Interviewer: The target is an HPt domain-containing protein from Novosphingobium, possibly just one domain of it: MSEQLSRLAAIRTRFLERLEAQRLVLERSSRLEGANSEVHDIVHKIAGMAGSLGFPDLSAAASAVDMLLVNDNTVNLPGTPQFNRLMKQIETDLATR

The starting binder is a nanobody: QVQLVESGGGLVQAGGSLRLSCAASGFTFRLIAMGWYRQAPGKEREFVAAIDSSGGDTYYADSVKGRFTISRDNAKNTVYLQMNSLKPEDTAVYYCAVLLLLTGLPGAEPYYWGQGTQVTVSS

Predicted structure:
């Protein structure tokens, strides 16, 4: 049991390191024409992993952007409240580490 | 906005030492690996050194191993390159870089660069 908890903690730590890298990519790519597919892939991965690693608000925020991109892959993401909420939630969760 | 500002370059005689600094802002510095690269005139940019987010692991190009030391101060958001026993072959513009390791991408790759600082080693 304690080895599994230590492994989960290590997985969460690596997730947070990846999350900061993903945030940098999201900030840059969301402002580039034609890059929404890359943003969508990142957001989908965040939505899938965040909930099981103890970040349910992050998972919900990422899922909202995922659905936005399913409905319109050409949307101007920085102009949407869903994307702005996701970026703020990432900052919030990274600050508690 | 990511900003990387290198300093500490200059003219030095062979055998001398320089310490480069890179002040970083616009990201959570303690979570991101950092690197130094260099580009000599007419040559491609080449890897010099890298350091993981905590400072626990360091990596060096063979040409600088034993002479250069990368370090970081996460309280000051700064990465350093201590360069000793400098040779004329070390003459280049030195760049600080943000290294990203992402799921589905190969290795750590430079994603943001500074403007660079010139190091000139005279014989």
């Amino acid at each position: 049991m304690s080895e599994q908890l230590s492994r989960l903690a290590a997985i969460r730590t690596r997730f947070l390191e990846r999350l900061e890298a993903q945030r940098l990519v999201l900030e840059r790519s969301s402002r580039l024409e034609g890059a929404n597919s890359e943003v969508h892939d990142i957001v989908h991965k965040i939505a899938g992993m965040a909930g099981s690693l103890g970040f349910p608000d992050l998972s919900a925020a990422a899922s909202a952007v995922d659905m936005l991109l399913v409905n319109d892959n050409t949307v101007n993401l920085p102009g949407t409240p869903q994307f702005n909420r996701l970026m703020k939630q990432i900052e919030t969760d990274l600050a508690t580490r | 906005q990511v900003q990387l500002v290198e300093s500490g370059g200059g003219l030095v005689q062979a055998g001398g030492s320089l310490r480069l600094s890179c002040a970083a802002s616009g990201f959570t510095f303690r979570l991101i690996a950092m690197g130094w690269y260099r580009q000599a005139p007419g040559k491609e940019r080449e890897f010099v050194a890298a350091i993981d987010s905590s400072g626990g692991d360091t990596y060096y190009a063979d040409s600088v191993k034993g002479r250069f030391t990368i370090s970081r101060d996460n309280a000051k958001n700064t990465v350093y390159l201590q360069m000793n026993s400098l040779k004329p072959e070390d003459t280049a513009v030195y760049y600080c870089a943000v290294l990203l390791l992402l799921t589905g991408l190969p290795g750590a790759e430079p994603y943001y660069w500074g403007q660079g600082t010139q190091v000139t080693v005279s014989s």

How does it sit?

Designer: Against a helical stretch. In the binder's CDR1, Phe27, Thr28, Leu31 and Ile32 cover the target's Glu17, Glu20, Ala21 and Leu24. Ser53 in CDR2 hydrogen-bonds to Glu17, while Leu100 and Tyr111 in CDR3 span Ala21 to Arg28. Numbering is sequential along each chain, not by an antibody scheme. All structures and binding effects here are computed, not measured.

Interviewer: Take this design as the template, meaning the best so far. What does G26V/I32Y/Y112K do?

Designer: The binder's Gly26 backbone bonds to the target's Arg23, Ile32 rests on Glu20 and Ala21, and Tyr112 grazes Leu24 and Arg28. The mutant is predicted to bind far worse, with no reliable placement. Tyrosine may be too bulky at 32, but no substitution can be singled out.

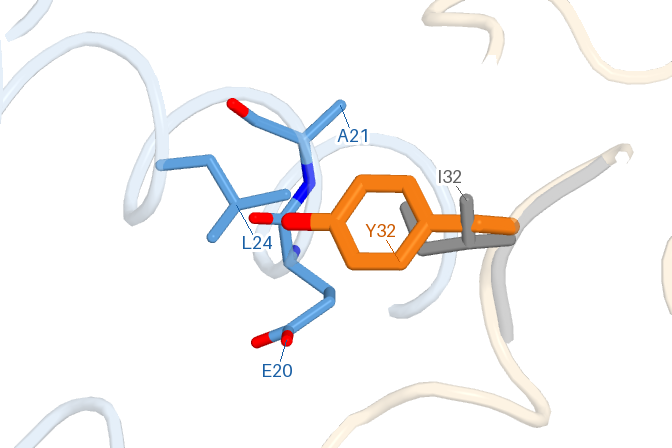
I32Y overlaid on the template's pose near the target's Glu20, Ala21 and Leu24, with the old side chain gray, the new one orange and target residues blue. Here and below, any dashes link polar atoms that lie close in one sampled model; the description keeps to bonds found in a majority of the models.

Interviewer: And T103R/G104D/Y111V?

Designer: Thr103 brushes the target's Lys45, Gly104 has no steady partner, and Tyr111 lies on Val25 and Arg28. This mutant comes out ahead in the prediction and becomes the template. The binder's Asp104 and Asp52 both gain salt bridges to the target's Arg14, Val111 keeps the Val25 contact and a backbone bond to Arg28, and Arg103 contacts little. Charge pairing plausibly helps, though the credit is shared.

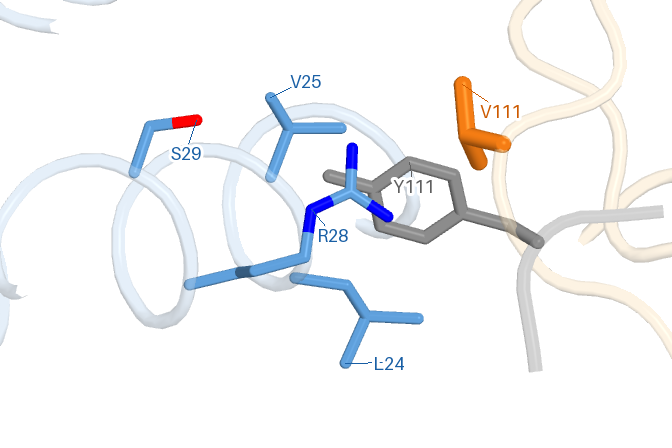
Y111V beside the target's Leu24, Val25 and Arg28.

Interviewer: What about D52W/D57Q/D104T?

Designer: All three aspartates pair with the target's Arg14, with Asp52 also near the like-charged Glu17. The calculation strongly disfavors the mutant and finds no convincing pose. Removing all three negative partners of that arginine is a likely cause, as is tryptophan's bulk.

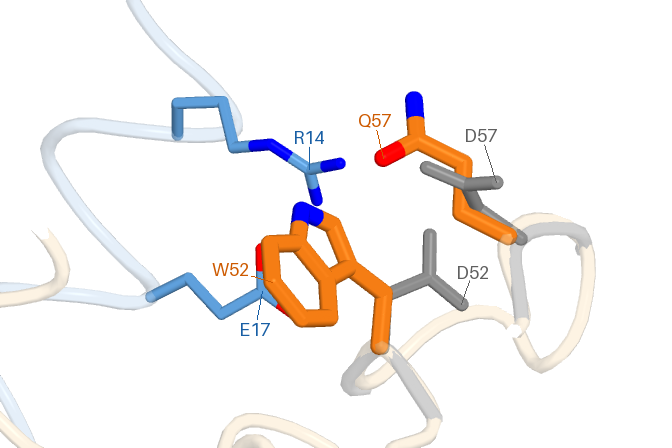
D52W and D57Q overlaid on the template's pose near the target's Arg14 and Glu17.

Interviewer: How does L31S/L100F/Y112R fare?

Designer: Leu31 touches the target's Glu20 and Leu94, Leu100 sits against Arg18, Ala21 and Gln22, and Tyr112 covers Leu24 and Arg28, bonding to the Leu24 backbone. Predicted binding is much weaker, and the placement uncertain. Three packing residues change together, and the new arginine might repel the target's Arg28.

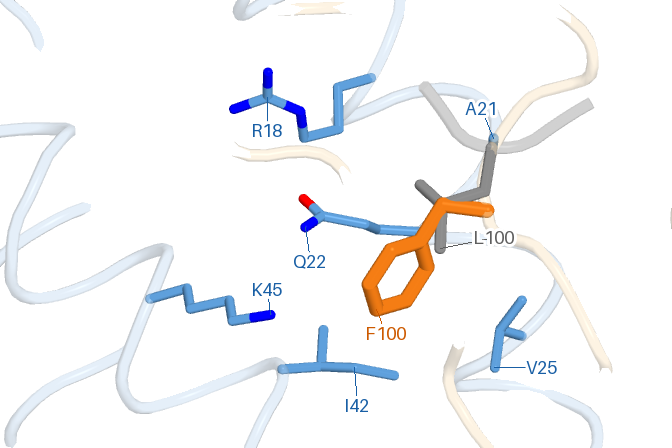
L100F near the target's Arg18, Ala21 and Gln22.

Interviewer: And F27L/D52N/R103Y?

Designer: Phe27 leans on the target's Leu24, Asp52 pairs with Arg14, and Arg103 skims Arg14 and Arg18. The mutant falls far behind in the prediction, without a dependable pose. Losing a ring or a charge could matter, but the cause is unresolved.

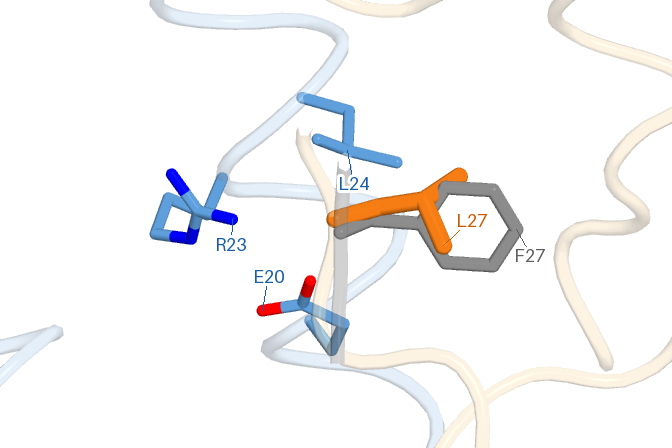
F27L near the target's Glu20, Arg23 and Leu24.

Interviewer: What happens with L102D/R103Y/Y112D?

Designer: Leu102 bonds through its backbone to the target's Arg18, Arg103 makes only glancing contacts, and Tyr112 covers Leu24 and Arg28. It is predicted to bind worse. Asp102 keeps the backbone bond, Tyr103 adds one to Arg14, and Asp112 forms a salt bridge with Arg28. That bridge may not repay the lost aromatic packing.

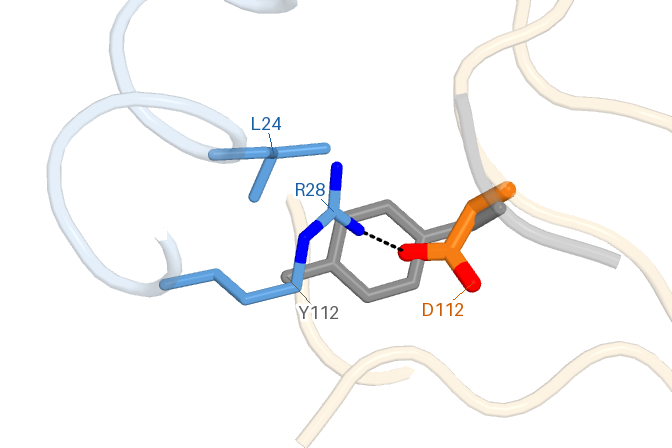
Y112D beside the target's Leu24 and Arg28.

Interviewer: What about T28L alone?

Designer: The binder's Thr28 makes a backbone hydrogen bond to the target's Glu20. The substitution is predicted to be strongly deleterious. Leucine keeps that bond and adds packing on Glu20, but the binder's Asp52 loses its bridge to Arg14, and Ser53 its backbone bond to Glu17. The larger side chain may shift the binder, loosening CDR2.

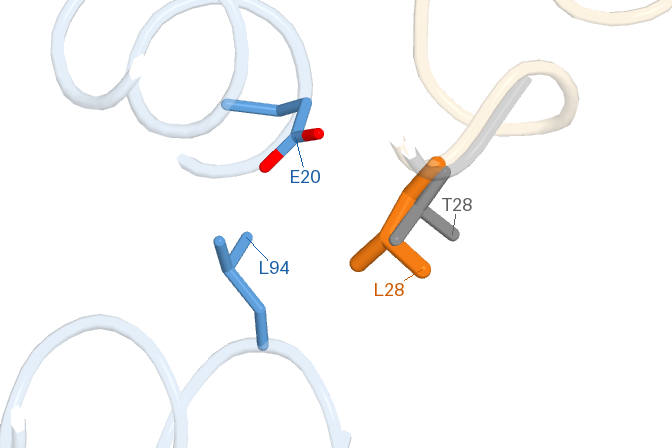
T28L near the target's Glu20 and Leu94.

Interviewer: And L101N/L102Y/V111L?

Designer: Leu101 lies against the target's Arg14 and Glu17, both it and Leu102 make backbone bonds to Arg18, and Val111 touches Val25. The calculation disfavors this mutant. Leu111 spreads across Leu24, Val25 and Arg28, but Asn101 and Tyr102 have no steady partners, and the binder's Asp52 bridge goes. Those losses probably outweigh the extra packing.

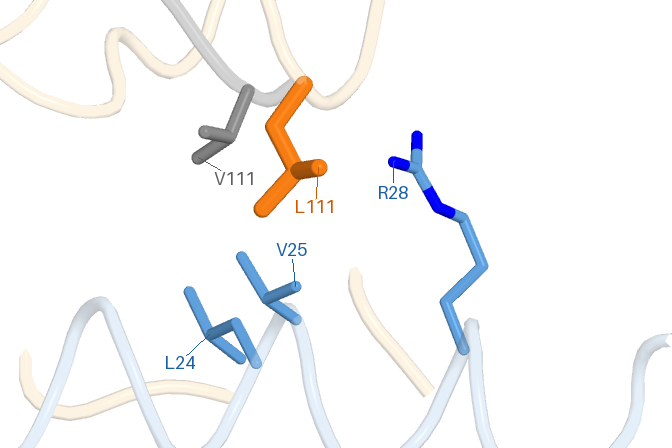
V111L beside the target's Leu24, Val25 and Arg28.

Interviewer: How about L31F/L101V/D104G?

Designer: Leu31 meets the target's Glu20 and Leu94, Leu101 lies along Arg14 and Glu17, and Asp104 pairs with Arg14. The mutant is predicted to bind far more weakly, with no trustworthy pose. Shortening one side chain and removing a charge may both loosen the hold on Arg14.

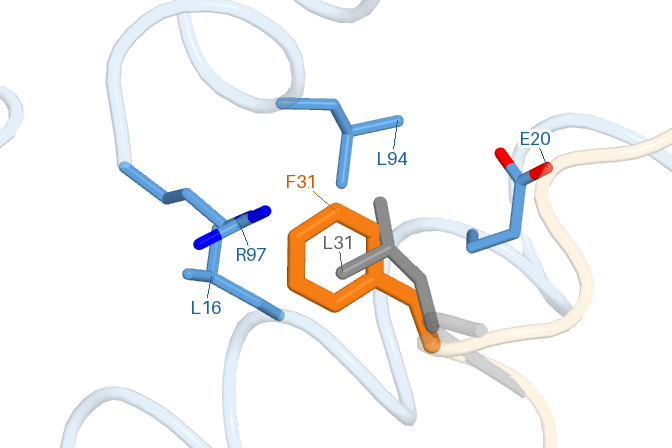
L31F near the target's Glu20, Leu94 and Arg97.

Interviewer: And S53T/L99F/V111G?

Designer: Ser53 bonds to the target's Glu17 through both backbone and side chain, Leu99 grazes Ala21, and Val111 rests on Val25. This comes out far behind in the prediction, and its position is unclear. Glycine leaves no side chain to cover Val25, while either larger residue might crowd the interface.

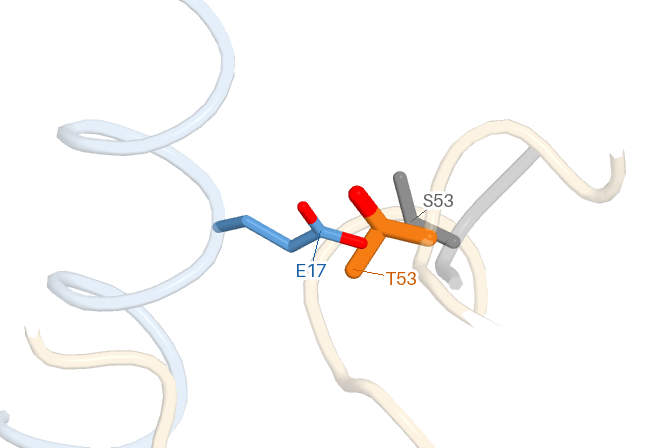
S53T overlaid on the template's pose beside the target's Glu17.

Interviewer: What does L102G do by itself?

Designer: Leu102's contact is a backbone bond to the target's Arg18. The substitution is predicted to be beneficial, and it enters the template. Glycine keeps the bond, although the binder's Leu101 loses its own to Arg18. The contacts don't explain the gain; perhaps glycine lets the loop bend more easily.

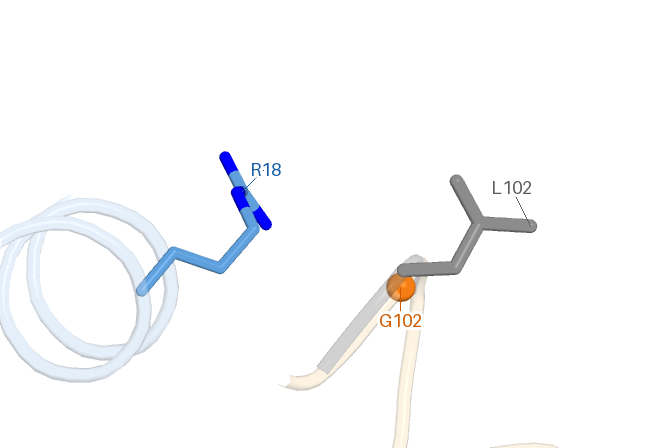
L102G beside the target's Arg18.

Interviewer: What about F27L/L31R/Y112R?

Designer: Phe27 and Tyr112 share the target's Leu24, Tyr112 also covers Arg28, and Leu31 touches Glu20 and Leu94. The mutant is heavily disfavored by the calculation, which cannot place it reliably. It removes both rings from Leu24 and adds positive charge facing an arginine-rich surface, and either could hurt.

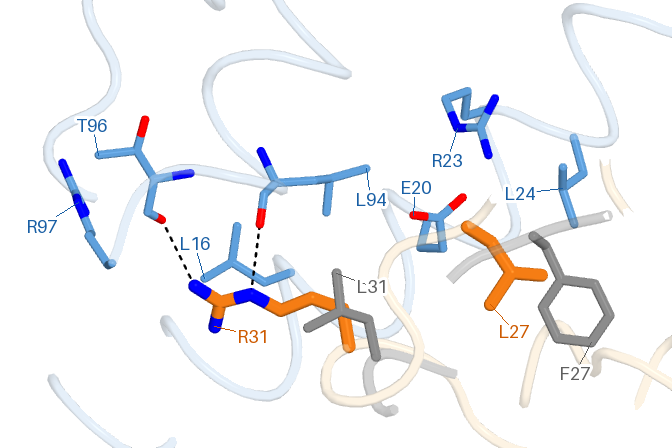
L31R and F27L near the target's Glu20, Leu24, Leu94 and Arg97.

Interviewer: And L31S/L99I/Y112I?

Designer: Leu31 and Tyr112 have those same partners, and Leu99 just reaches the target's Ala21. The prediction is for much worse binding. Ile99 changes little, but Ser31 keeps only Glu20 and Ile112 only Leu24. Despite some gains elsewhere, the binder's Asp52 also loses its bridge. The smaller side chains may leave too much uncovered.

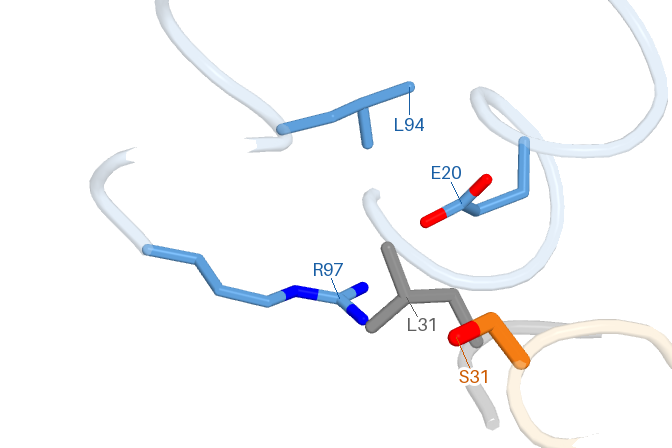
L31S near the target's Glu20, Leu94 and Arg97.

Interviewer: How does L31N/R103L/Y112F fare?

Designer: Leu31 sits on the target's Glu20 and Leu94, Arg103 hardly reaches Arg14, and Tyr112 covers Leu24 and Arg28. The mutant is predicted to bind more tightly and becomes the template. Leu103 nestles among Arg14, Phe15, Arg18 and Met49, Phe112 adds Val25 while giving up the hydrogen bond, and Asn31 touches Glu20 and Arg97. The binder's Asp52 bridge disappears here too, so it seems dispensable. New hydrophobic packing is a plausible reason for the gain, though no substitution is isolated.

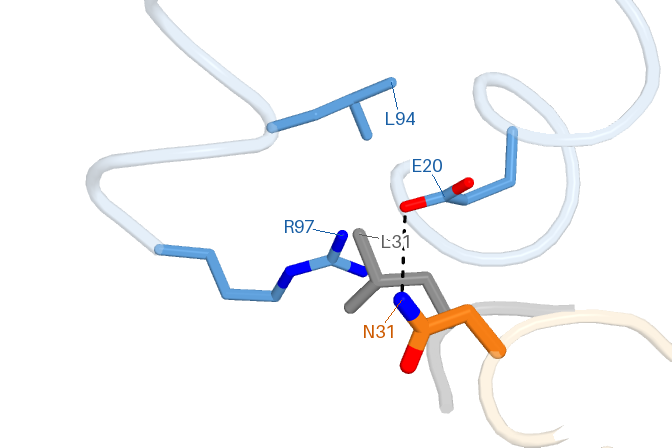
L31N near the target's Glu20, Leu94 and Arg97.

Interviewer: And N31L/G102L/L103P?

Designer: Asn31 touches the target's Glu20 and Arg97, Gly102 now bonds to Arg14 through its backbone, and Leu103 fills the patch by Phe15 and Met49. Together the substitutions are predicted to be very deleterious. Leu31 returns to Leu94, but Leu102 loses the bond and Pro103 has no steady contact. Emptying the patch and stiffening the loop probably both cost.

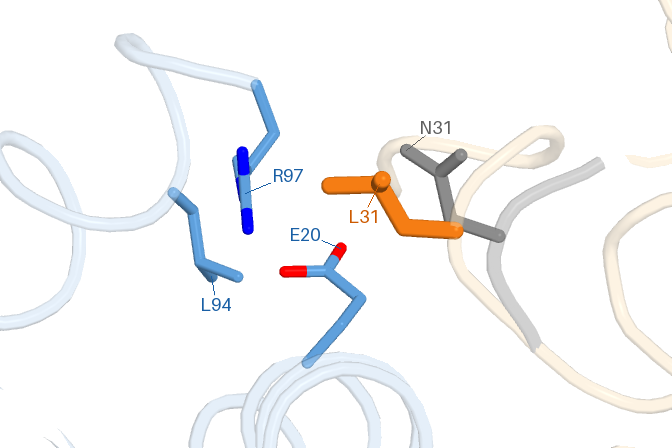
N31L near the target's Glu20, Leu94 and Arg97.

Interviewer: What about G26P?

Designer: Gly26 only brushes the target's Leu24. The mutant comes out far behind in the prediction, with no credible pose. So faint a contact cannot explain that; CDR1 may need a backbone shape that glycine allows.

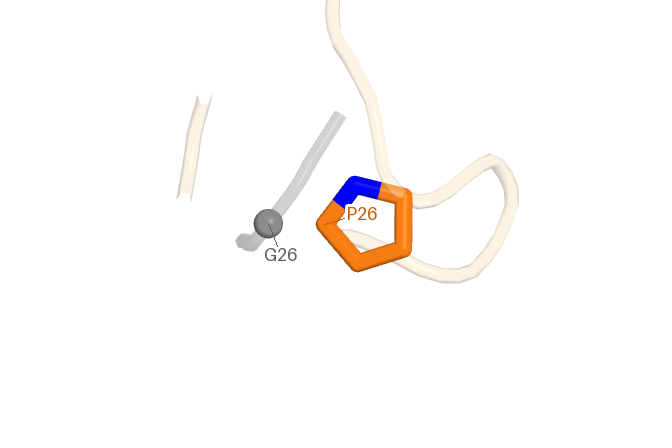
G26P overlaid on the template's pose, with no target residue close enough to draw.

Interviewer: And D104R/V111Y/F112Y?

Designer: Asp104 now just grazes the target's Ile11, Val111 rests on Val25, and Phe112 spans Leu24, Val25 and Arg28. It is predicted to bind far worse and has no clear placement. Both tyrosines were accommodated in the starting design, which casts suspicion on a positive charge near the target's Arg14, though they may fit this template less well.

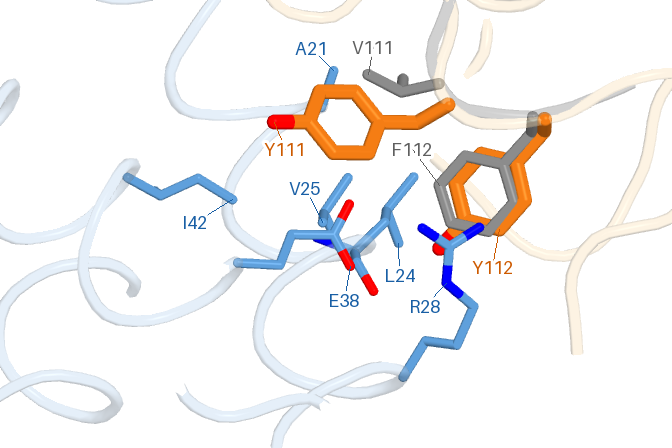
F112Y and V111Y overlaid on the template's pose near the target's Leu24, Val25 and Arg28.

Interviewer: How about S53H/Y59M/L103M?

Designer: Ser53 bonds to the target's Glu17, Tyr59 skims Arg14, and Leu103 occupies its patch. Predicted binding is much weaker. His53 preserves the Glu17 contacts, but Met59 has no steady partner and Met103 only grazes Arg14. Losing the patch is the likeliest cause, suggesting that leucine's branched shape matters.

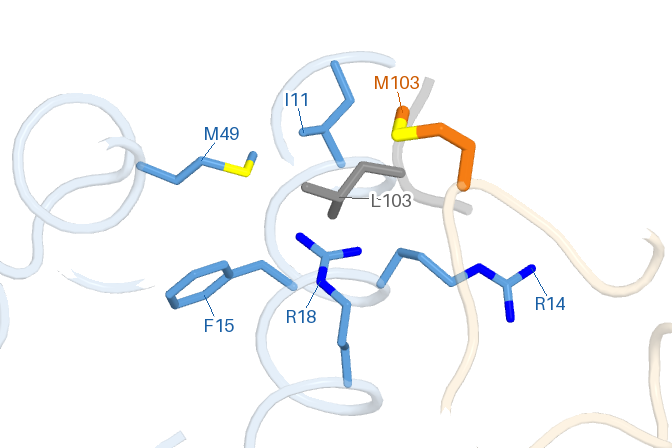
L103M near the target's Arg14, Phe15, Arg18 and Met49.

Interviewer: Which design is best overall?

Designer: The template carrying L31N/L102G/T103L/G104D/Y111V/Y112F relative to the start. It is predicted to bind far better than the starting design, with a confidently modelled interface.

Its sequence is: QVQLVESGGGLVQAGGSLRLSCAASGFTFRNIAMGWYRQAPGKEREFVAAIDSSGGDTYYADSVKGRFTISRDNAKNTVYLQMNSLKPEDTAVYYCAVLLLGLDLPGAEPVFWGQGTQVTVSS

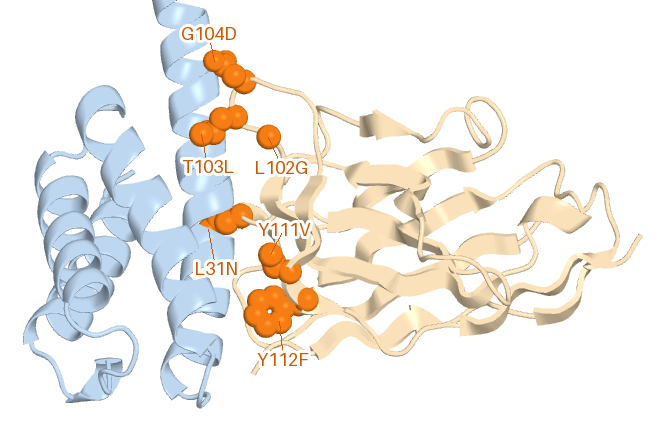
The final complex, with the target pale blue, the binder pale orange and side chains that differ from the start as orange spheres.

Interviewer: What does this target want from a binder?

Designer: The predictions favor hydrophobic packing in two places, with polar anchors alongside. The binder's Leu103 sits by the target's Phe15 and Met49, while the rings of Phe27 and Phe112, with the compact Val111, cover Leu24, Val25 and Arg28. Between them, the binder's Ile32, Leu100 and Leu101 lie along the helix. Ser53 offers hydrogen bonds to the target's Glu17, Asp57 a negative charge to Arg14, and the CDR3 backbone bonds to Arg14, Arg18 and Arg28.

Single substitutions favor glycine over leucine at binder position 102, glycine over proline at 26, and threonine over leucine at 28. Less certainly, because these changes came in groups, the predictions disfavor removing the ring at 27 or 112, putting a charge at 112, stripping the aspartates around the target's Arg14, and replacing Leu103 with proline or methionine.